# Designing a minibinder against a DUF2293 domain-containing protein

The target is a DUF2293 domain-containing protein from Hyphomicrobiales.

Target sequence: MARFSARAIEKHIRKKHPGCPDHAIAFFVKEMVDRDWSDATLGKAVGITMQTTLRHTTTDYDQLLLVGVERKEALRRVQPKIDAYLGSWKTQPRQPLDEEPLKATENT

Starting binder: NPSKRKLSPKYLRFEIGLMLEMLQNGEITPAEAAAAAASGEAVEGEEGELYRKLAETDDVESFETYAKELKKLQ

The two are predicted to dock like this:
Amino acid sequence: MARFSARAIEKHIRKKHPGCPDHAIAFFVKEMVDRDWSDATLGKAVGITMQTTLRHTTTDYDQLLLVGVERKEALRRVQPKIDAYLGSWKTQPRQPLDEEPLKATENT
Amino acid sequence: NPSKRKLSPKYLRFEIGLMLEMLQNGEITPAEAAAAAASGEAVEGEEGELYRKLAETDDVESFETYAKELKKLQ
Repeated sequence: MARFSARAIEKHIRKKHPGCPDHAIAFFVKEMVDRDWSDATLGKAVGITMQTTLRHTTTDYDQLLLVGVERKEALRRVQPKIDAYLGSWKTQPRQPLDEEPLKATENT
Repeated sequence: NPSKRKLSPKYLRFEIGLMLEMLQNGEITPAEAAAAAASGEAVEGEEGELYRKLAETDDVESFETYAKELKKLQ
């Protein structure tokens, strides 16, 4: 059984996605702590959870499936919007002393 | 109203929280934030009453007040 602690999840999100709002961090933590993640690293599990949540809340993905668009095509169509949300979480306005180089969270 | 027929209650509450954050940062207007709550107006009980109030808000402070009340129901 591979479960991640709430503290480990929160610490990872704050490090990799410093602009992620506190309410979203709490949501992702709650979604993840009750799941078995035996086949995923923490980073992969966070990425899956963020992608899935944003896809169902901020995009037309579910509507595309309902009208008969293939899943692979629907995923392709909505991914740019998901990437924009995740990109907005890559940085938060901070003092110059706190600048960190961060990689975008992208998957194909 | 909206085409979001499949949102579970947890995802709707997540979306409201996201709208509040964007509203507080000046990234969206109160009307845009309120529109996200409209899909919850059919929800029964106290939670549904909060969605109706959220959908009728016209300023940041009112939206924040009701969004915080919604968070307390969890």

All structures and binding outcomes here are computational predictions, not measurements.

## The surface around target Phe27 and Thr57

The first variant puts glutamate in place of the binder's Lys4 and aspartate in place of its Tyr11. Lys4 lies in a loop without lasting target contact, while Tyr11, on helix 1, rests against target Phe27, Thr53, His56 and Thr57. The variant ranks worse than the start. It has no reliable binding orientation, perhaps because a short, charged side chain cannot cover the surface the ring covers.

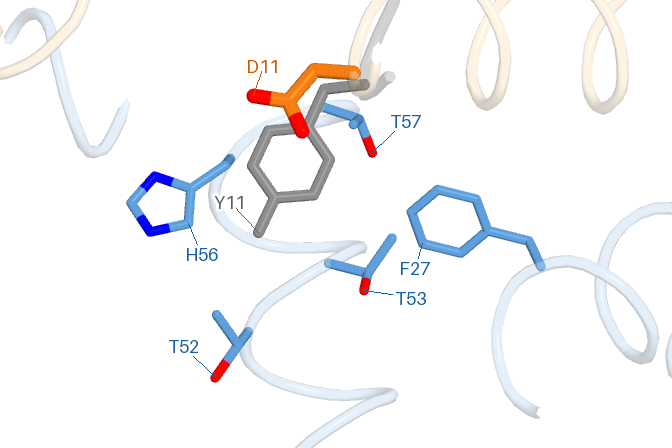
Aspartate (orange) in place of binder Tyr11 (gray), overlaid on the earlier pose, with target Phe27, Thr53, His56 and Thr57 in blue. These views use one predicted model apiece and draw its polar contacts as dashes; the text goes by what most predictions agree on, which may be fewer bonds.

Next come arginine in place of binder Tyr11 and serine in place of Glu21, a helix 1 residue touching target Pro21. Together they are expected to reduce affinity. The binder's placement is uncertain, and either substitution could be responsible.

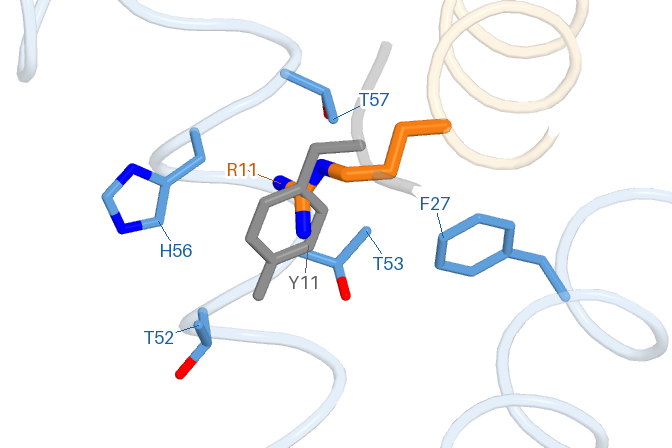
Arginine in place of binder Tyr11, beside target Phe27, Thr53, His56 and Thr57.

Aspartate in place of binder Tyr11 is then tried alone, removing the ring beside target Phe27. This ranks worse than the start, which remains the running best. No dependable orientation emerges, so the mutation is enough to unsettle the model without any change at position 4.

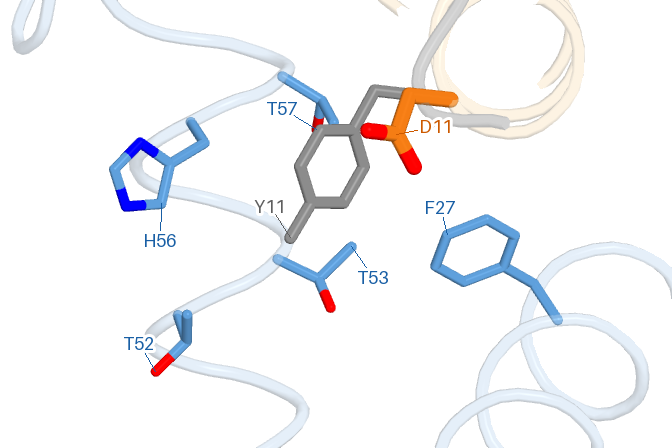
Aspartate in place of binder Tyr11, facing target Phe27, Thr53, His56 and Thr57.

One helical turn along, the binder receives leucine in place of Glu15, which only grazes target Thr57. The variant ranks far better and becomes the running best. Leu15 settles against that threonine, and neighboring binder Phe14 gains contact with target Leu54. Leucine probably suits the threonine's methyl group and extends the nonpolar patch without the cost of partly burying a charge.

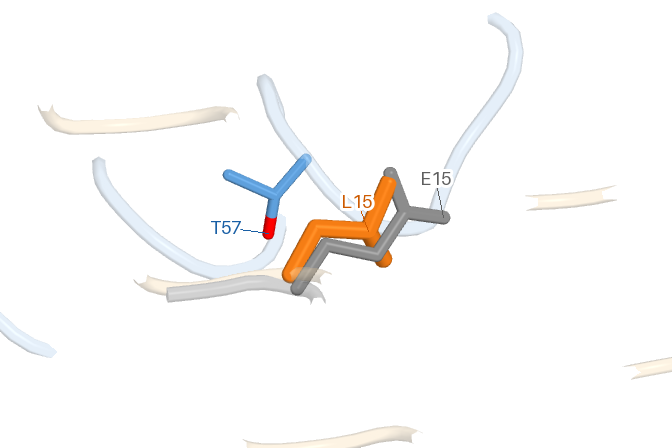
Leucine in place of binder Glu15, next to target Thr57.

## Target Asp62, Tyr85 and the periphery

The next variant has histidine in place of binder Arg5, a loop residue touching target Asp62, and tryptophan in place of Leu18, which meets target Tyr85 from helix 1. It ranks far worse. His5 merely brushes target Gln63 and Leu66. Trp18 reaches target Pro21, Leu54, Thr58, Tyr85 and Trp89, but binder Phe14, Leu15 and Met22 lose target Leu54, Thr57 and Tyr85, respectively. The bulky indole may gain its contacts by displacing its neighbors, although the loop mutation could also contribute.

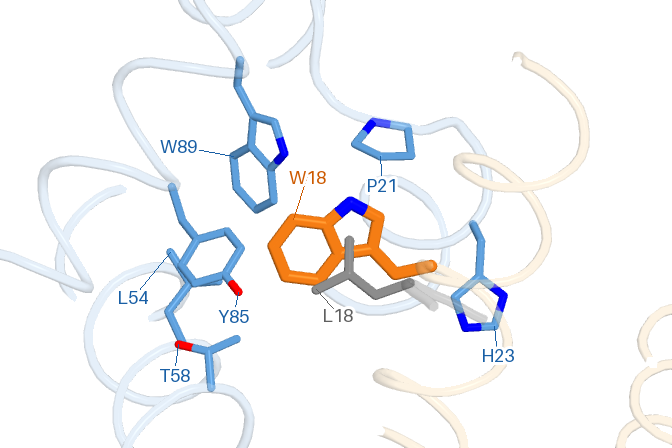
Tryptophan in place of binder Leu18, among target Pro21, Leu54, Thr58, Tyr85 and Trp89.

Valine in place of binder Ala67 alters a helix 4 position with no persistent target contact. The ranking is essentially unchanged, and alanine stays. Valine does not engage the target either, which probably explains the indifference.

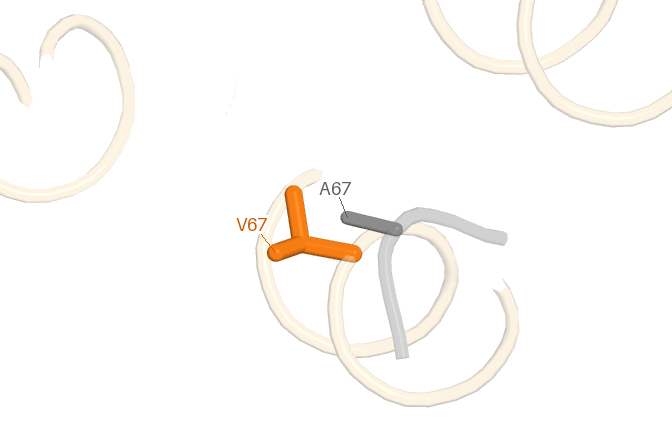
Valine in place of binder Ala67, with no target residue near enough to show.

## The helix 1 face along target His23 to Glu31

Lysine in place of binder Phe14 is paired with tyrosine in place of Leu18, the neighbor of target Tyr85. Phe14 nestles among target Ala24, Phe27, Phe28, Thr53, Leu54 and Thr57, with a backbone hydrogen bond to target His23. The pair is expected to reduce affinity sharply. The binder cannot be placed reliably. Burying lysine's charge in a largely nonpolar pocket is a plausible cause, though the tyrosine's share is unknown.

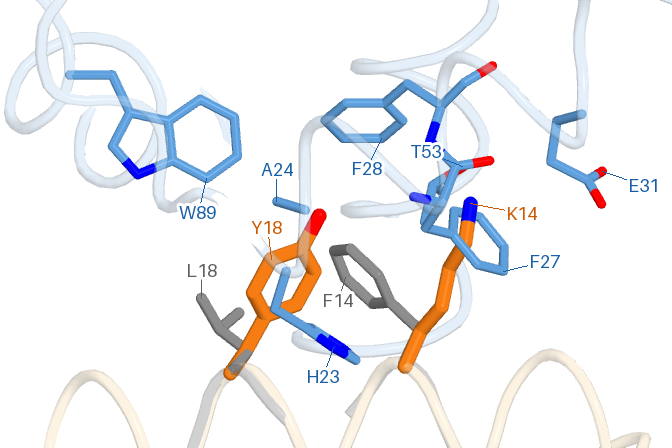
Lysine and tyrosine in place of binder Phe14 and Leu18, overlaid on the earlier pose near target His23, Phe27, Phe28 and Trp89.

Phenylalanine in place of binder Lys10 changes a helix 1 residue that lies against target Phe27 and forms a salt bridge with target Glu31. This single mutation ranks far worse. No convincing binding mode remains, suggesting that an added aromatic ring cannot make up for the lost charge pair.

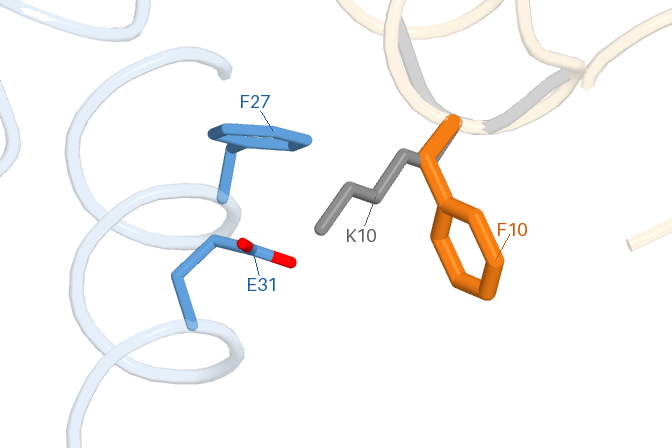
Phenylalanine in place of binder Lys10, overlaid on the earlier pose beside target Phe27 and Glu31.

Aspartate in place of binder Tyr11 now enters the Leu15 design, where the ring still touches target Phe27, Thr53, His56 and Thr57. It ranks worse than the running best. Aspartate keeps only the contact with target Thr57, supporting the idea that this position needs a broad side chain.

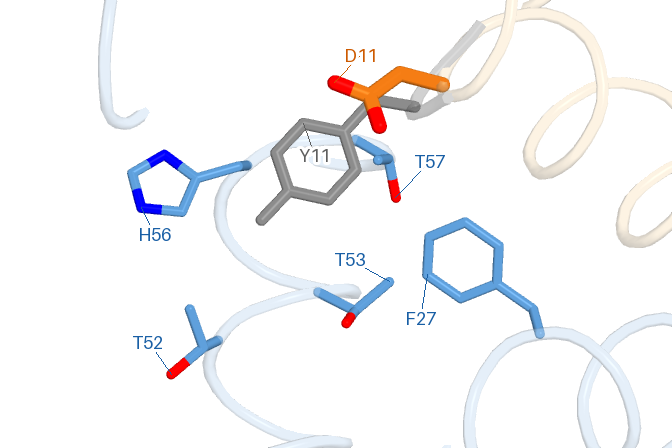
Aspartate in place of binder Tyr11, with target Phe27, Thr53, His56 and Thr57.

Another variant combines isoleucine in place of that same Tyr11 with asparagine in place of binder Gly17, which skims target His23. A large reduction in affinity is expected. The modelled orientation is unreliable; branched isoleucine may imitate a flat ring poorly, but its effect cannot be separated from the asparagine's.

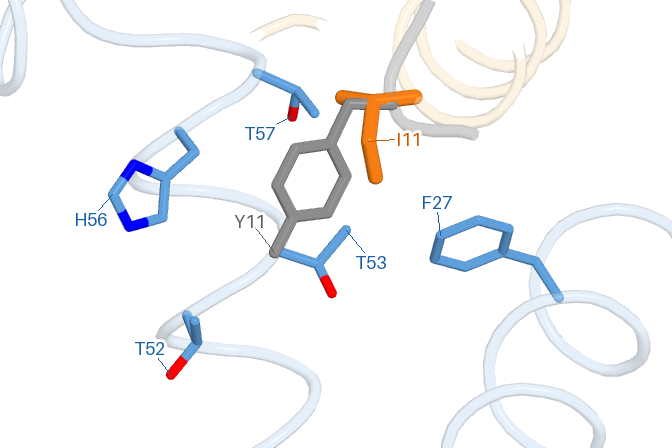
Isoleucine in place of binder Tyr11, near target Phe27, Thr53, His56 and Thr57.

## Target His23, Tyr85 and the adjoining pocket

Farther along helix 1, histidine in place of binder Gly17 accompanies arginine in place of Met22. The glycine lightly touches target His23, and the methionine leans on target Tyr85. The variant ranks better, and both mutations enter the running best. His17 lies against target His23 with a backbone hydrogen bond, while Arg22 keeps the tyrosine contact and adds a hydrogen bond to it. Arginine offers a long stem, as methionine does, plus a polar tip, but either mutation could account for the gain.

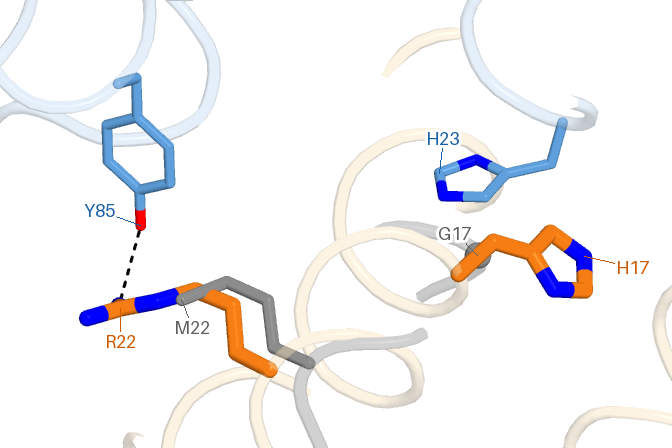
Arginine in place of binder Met22 and histidine in place of Gly17, with target Tyr85 and His23.

Proline in place of binder Leu7 changes a loop residue in glancing contact with target His56. It ranks worse. Proline makes no lasting contact, and binder Phe14 loses target Leu54, so a stiffer loop may shift how helix 1 sits.

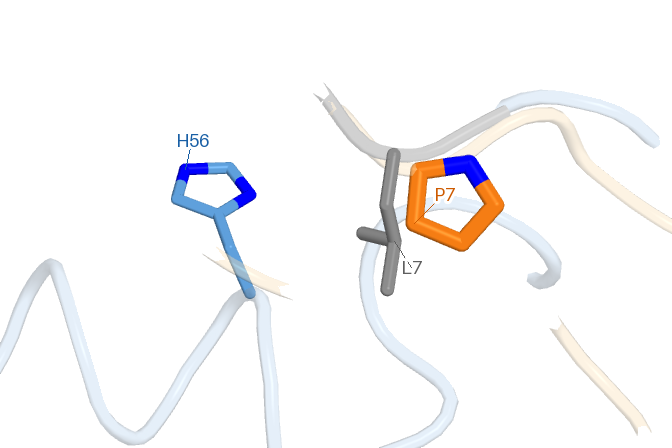
Proline in place of binder Leu7, near target His56.

Asparagine in place of binder Phe14 changes only the occupant of the pocket formed by target Ala24, Phe27, Phe28, Thr53, Leu54 and Thr57. The mutation is expected to reduce affinity greatly. The binder finds no well-defined position, probably because a small polar amide neither fills the pocket nor matches its nonpolar lining.

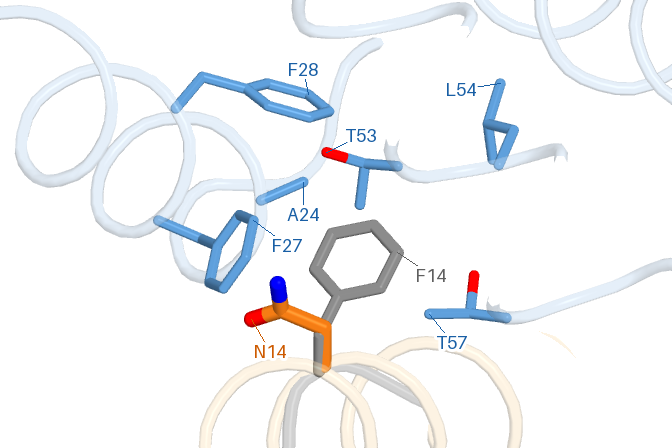
Asparagine in place of binder Phe14, overlaid on the earlier pose among target Ala24, Phe27, Phe28 and Leu54.

The binder next takes arginine in place of Leu15, which touches target Thr57, and aspartate in place of Arg22, which hydrogen-bonds to target Tyr85. The result ranks worse. Both positions keep their partners: Asp22 also hydrogen-bonds to the tyrosine, and Arg15 adds a hydrogen bond to the threonine's backbone. However, binder Phe14 loses target Leu54, hinting that a well-seated ring matters more than an extra polar bond.

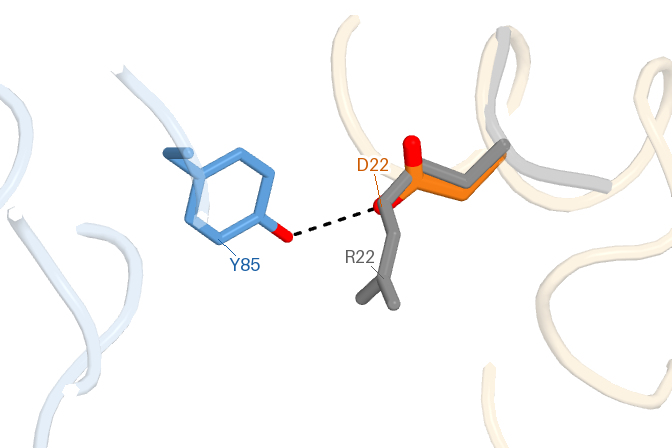
Aspartate in place of binder Arg22, beside target Tyr85.

Glycine in place of binder His17 removes the side chain lying against target His23. It comes with glutamine in place of binder Tyr51, a helix 3 residue without stable target contact. This variant ranks better and is carried forward as the running best. Gly17 only skims target His23 and Gln51 does not engage the target, so the contacts do not explain the gain. His17 appears dispensable here, which suggests that Arg22 drives the earlier improvement, although no variant isolates it.

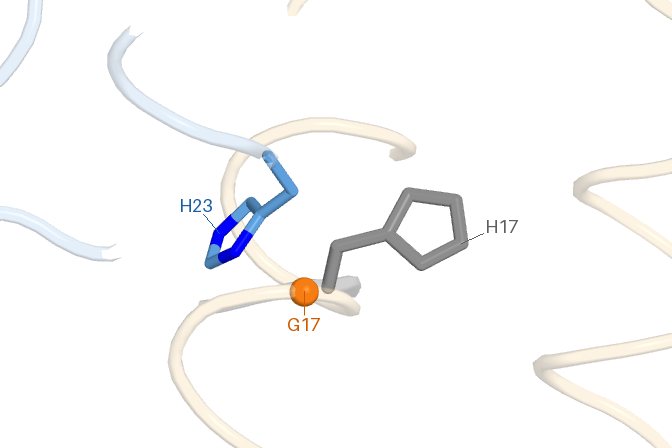
Glycine in place of binder His17, next to target His23.

## The aromatic contacts at binder positions 11 and 14

Alanine in place of binder Tyr11 removes the ring from target Phe27, Thr53, His56 and Thr57, while glutamate in place of binder Ser39 alters a helix 2 site with no regular contact. The combination is expected to reduce affinity. Ala11 just reaches target Thr57, and Glu39 remains unengaged. Binder Arg5 gains hydrogen bonds with target Thr59 and Gln63, both involving backbone atoms, but these apparently cannot offset the missing ring.

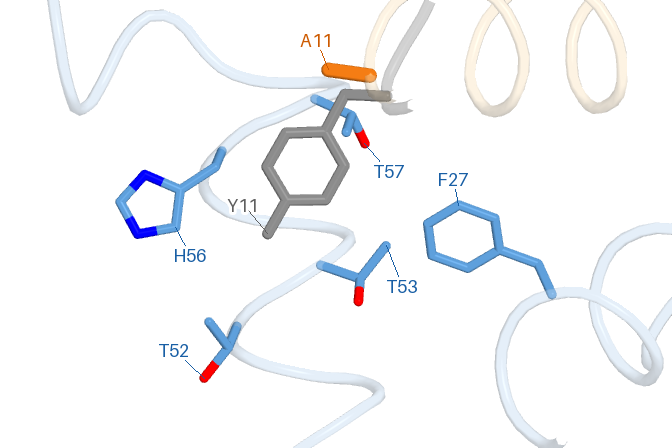
Alanine in place of binder Tyr11, facing target Phe27, Thr53, His56 and Thr57.

Alanine in place of binder Tyr11 is then combined with leucine in place of the pocket residue Phe14. This ranks far worse. Ala11 grazes target Phe27 and Thr57, and Leu14 retains only target Ala24 and Phe27. Although binder Leu15 picks up target Thr58, losing both rings probably leaves too much surface uncovered.

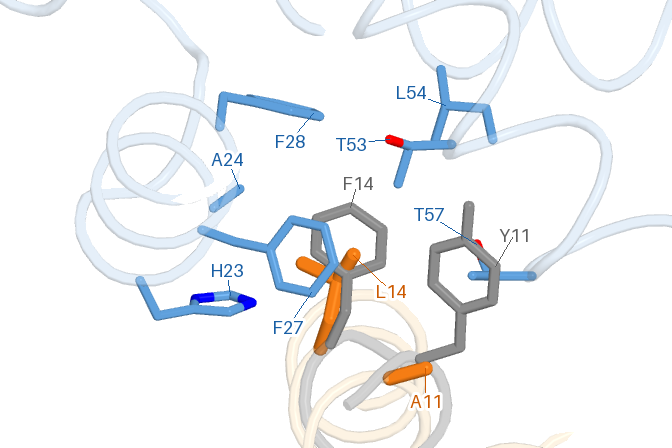
Leucine and alanine in place of binder Phe14 and Tyr11, with target Ala24, Phe27, Phe28, Thr53 and Thr57.

Leucine in place of binder Phe14, in the same pocket, is also tried with histidine in place of Glu21, which touches target Pro21. The variant ranks worse. His21 keeps that contact, but Leu14 again reaches only target Ala24 and Phe27, and binder Tyr11 loses target Thr57. Binder Arg5 leaves target Asp62 to hydrogen-bond with the backbone of target Thr57 and Thr59. Leucine seems too small for the pocket despite being nonpolar.

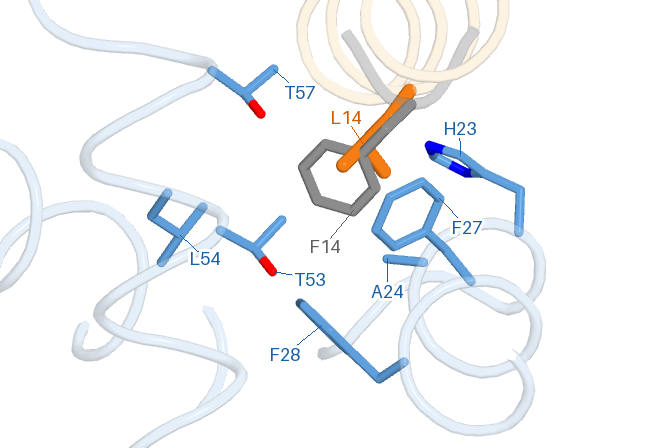
Leucine in place of binder Phe14, among target Ala24, Phe27, Phe28, Thr53 and Leu54.

Histidine in place of binder Tyr11 and isoleucine in place of Phe14 exchange both rings that meet target Phe27, Thr53 and Thr57. Expected affinity is much reduced. His11 touches only target Thr57, while Ile14 meets target Ala24, Phe27, Phe28 and Thr53 but misses Leu54 and Thr57. Both replacements appear to lack the reach of the originals.

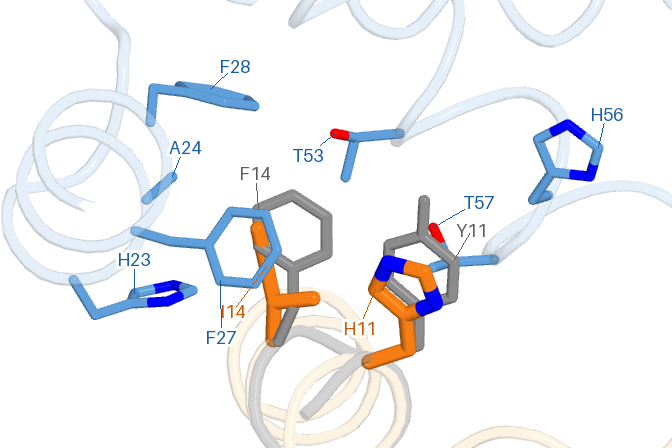
Isoleucine and histidine in place of binder Phe14 and Tyr11, with target Phe27, Phe28, Thr53, His56 and Thr57.

## The whole interface

The best design overall has leucine in place of Glu15, arginine in place of Met22 and glutamine in place of Tyr51. It ranks far better than the start, and its interface is predicted with confidence.

Final binder: NPSKRKLSPKYLRFLIGLMLERLQNGEITPAEAAAAAASGEAVEGEEGELQRKLAETDDVESFETYAKELKKLQ

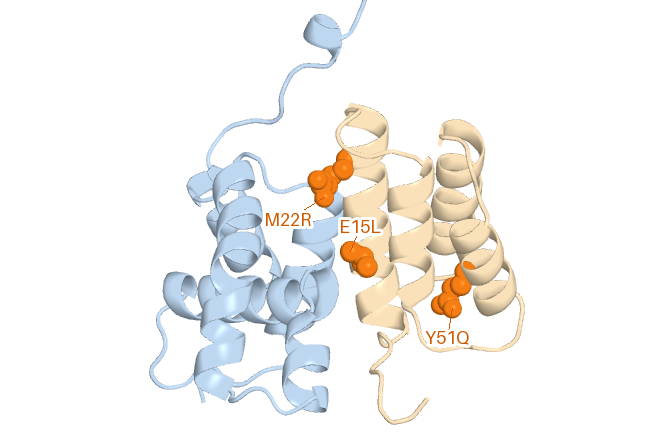
The final complex, with the target pale blue, the binder pale orange and side chains that differ from the start as orange spheres.

The predictions favor a binder helix with an aromatic, nonpolar center. Phe14 fills the pocket between target Ala24, Phe27, Phe28, Thr53, Leu54 and Thr57, while Tyr11 covers the adjacent surface out to target His56. Leucine suits binder position 15, against target Thr57, and gives the clearest single gain. Binder Leu18 adds contact with target Tyr85 and a backbone hydrogen bond to target His23.

Around this center, the favored design has long, charged side chains. Binder Lys10 and Arg5 form salt bridges with target Glu31 and Asp62, Arg22 hydrogen-bonds to target Tyr85, and Glu21 rests on target Pro21.

The predictions disfavor smaller or charged replacements for either central ring, phenylalanine at binder position 10 and proline at position 7. Large aromatics at position 18 also look unfavorable, though they appear only alongside other mutations. New contacts at the margins are not expected to help when they come with a looser fit at Phe14.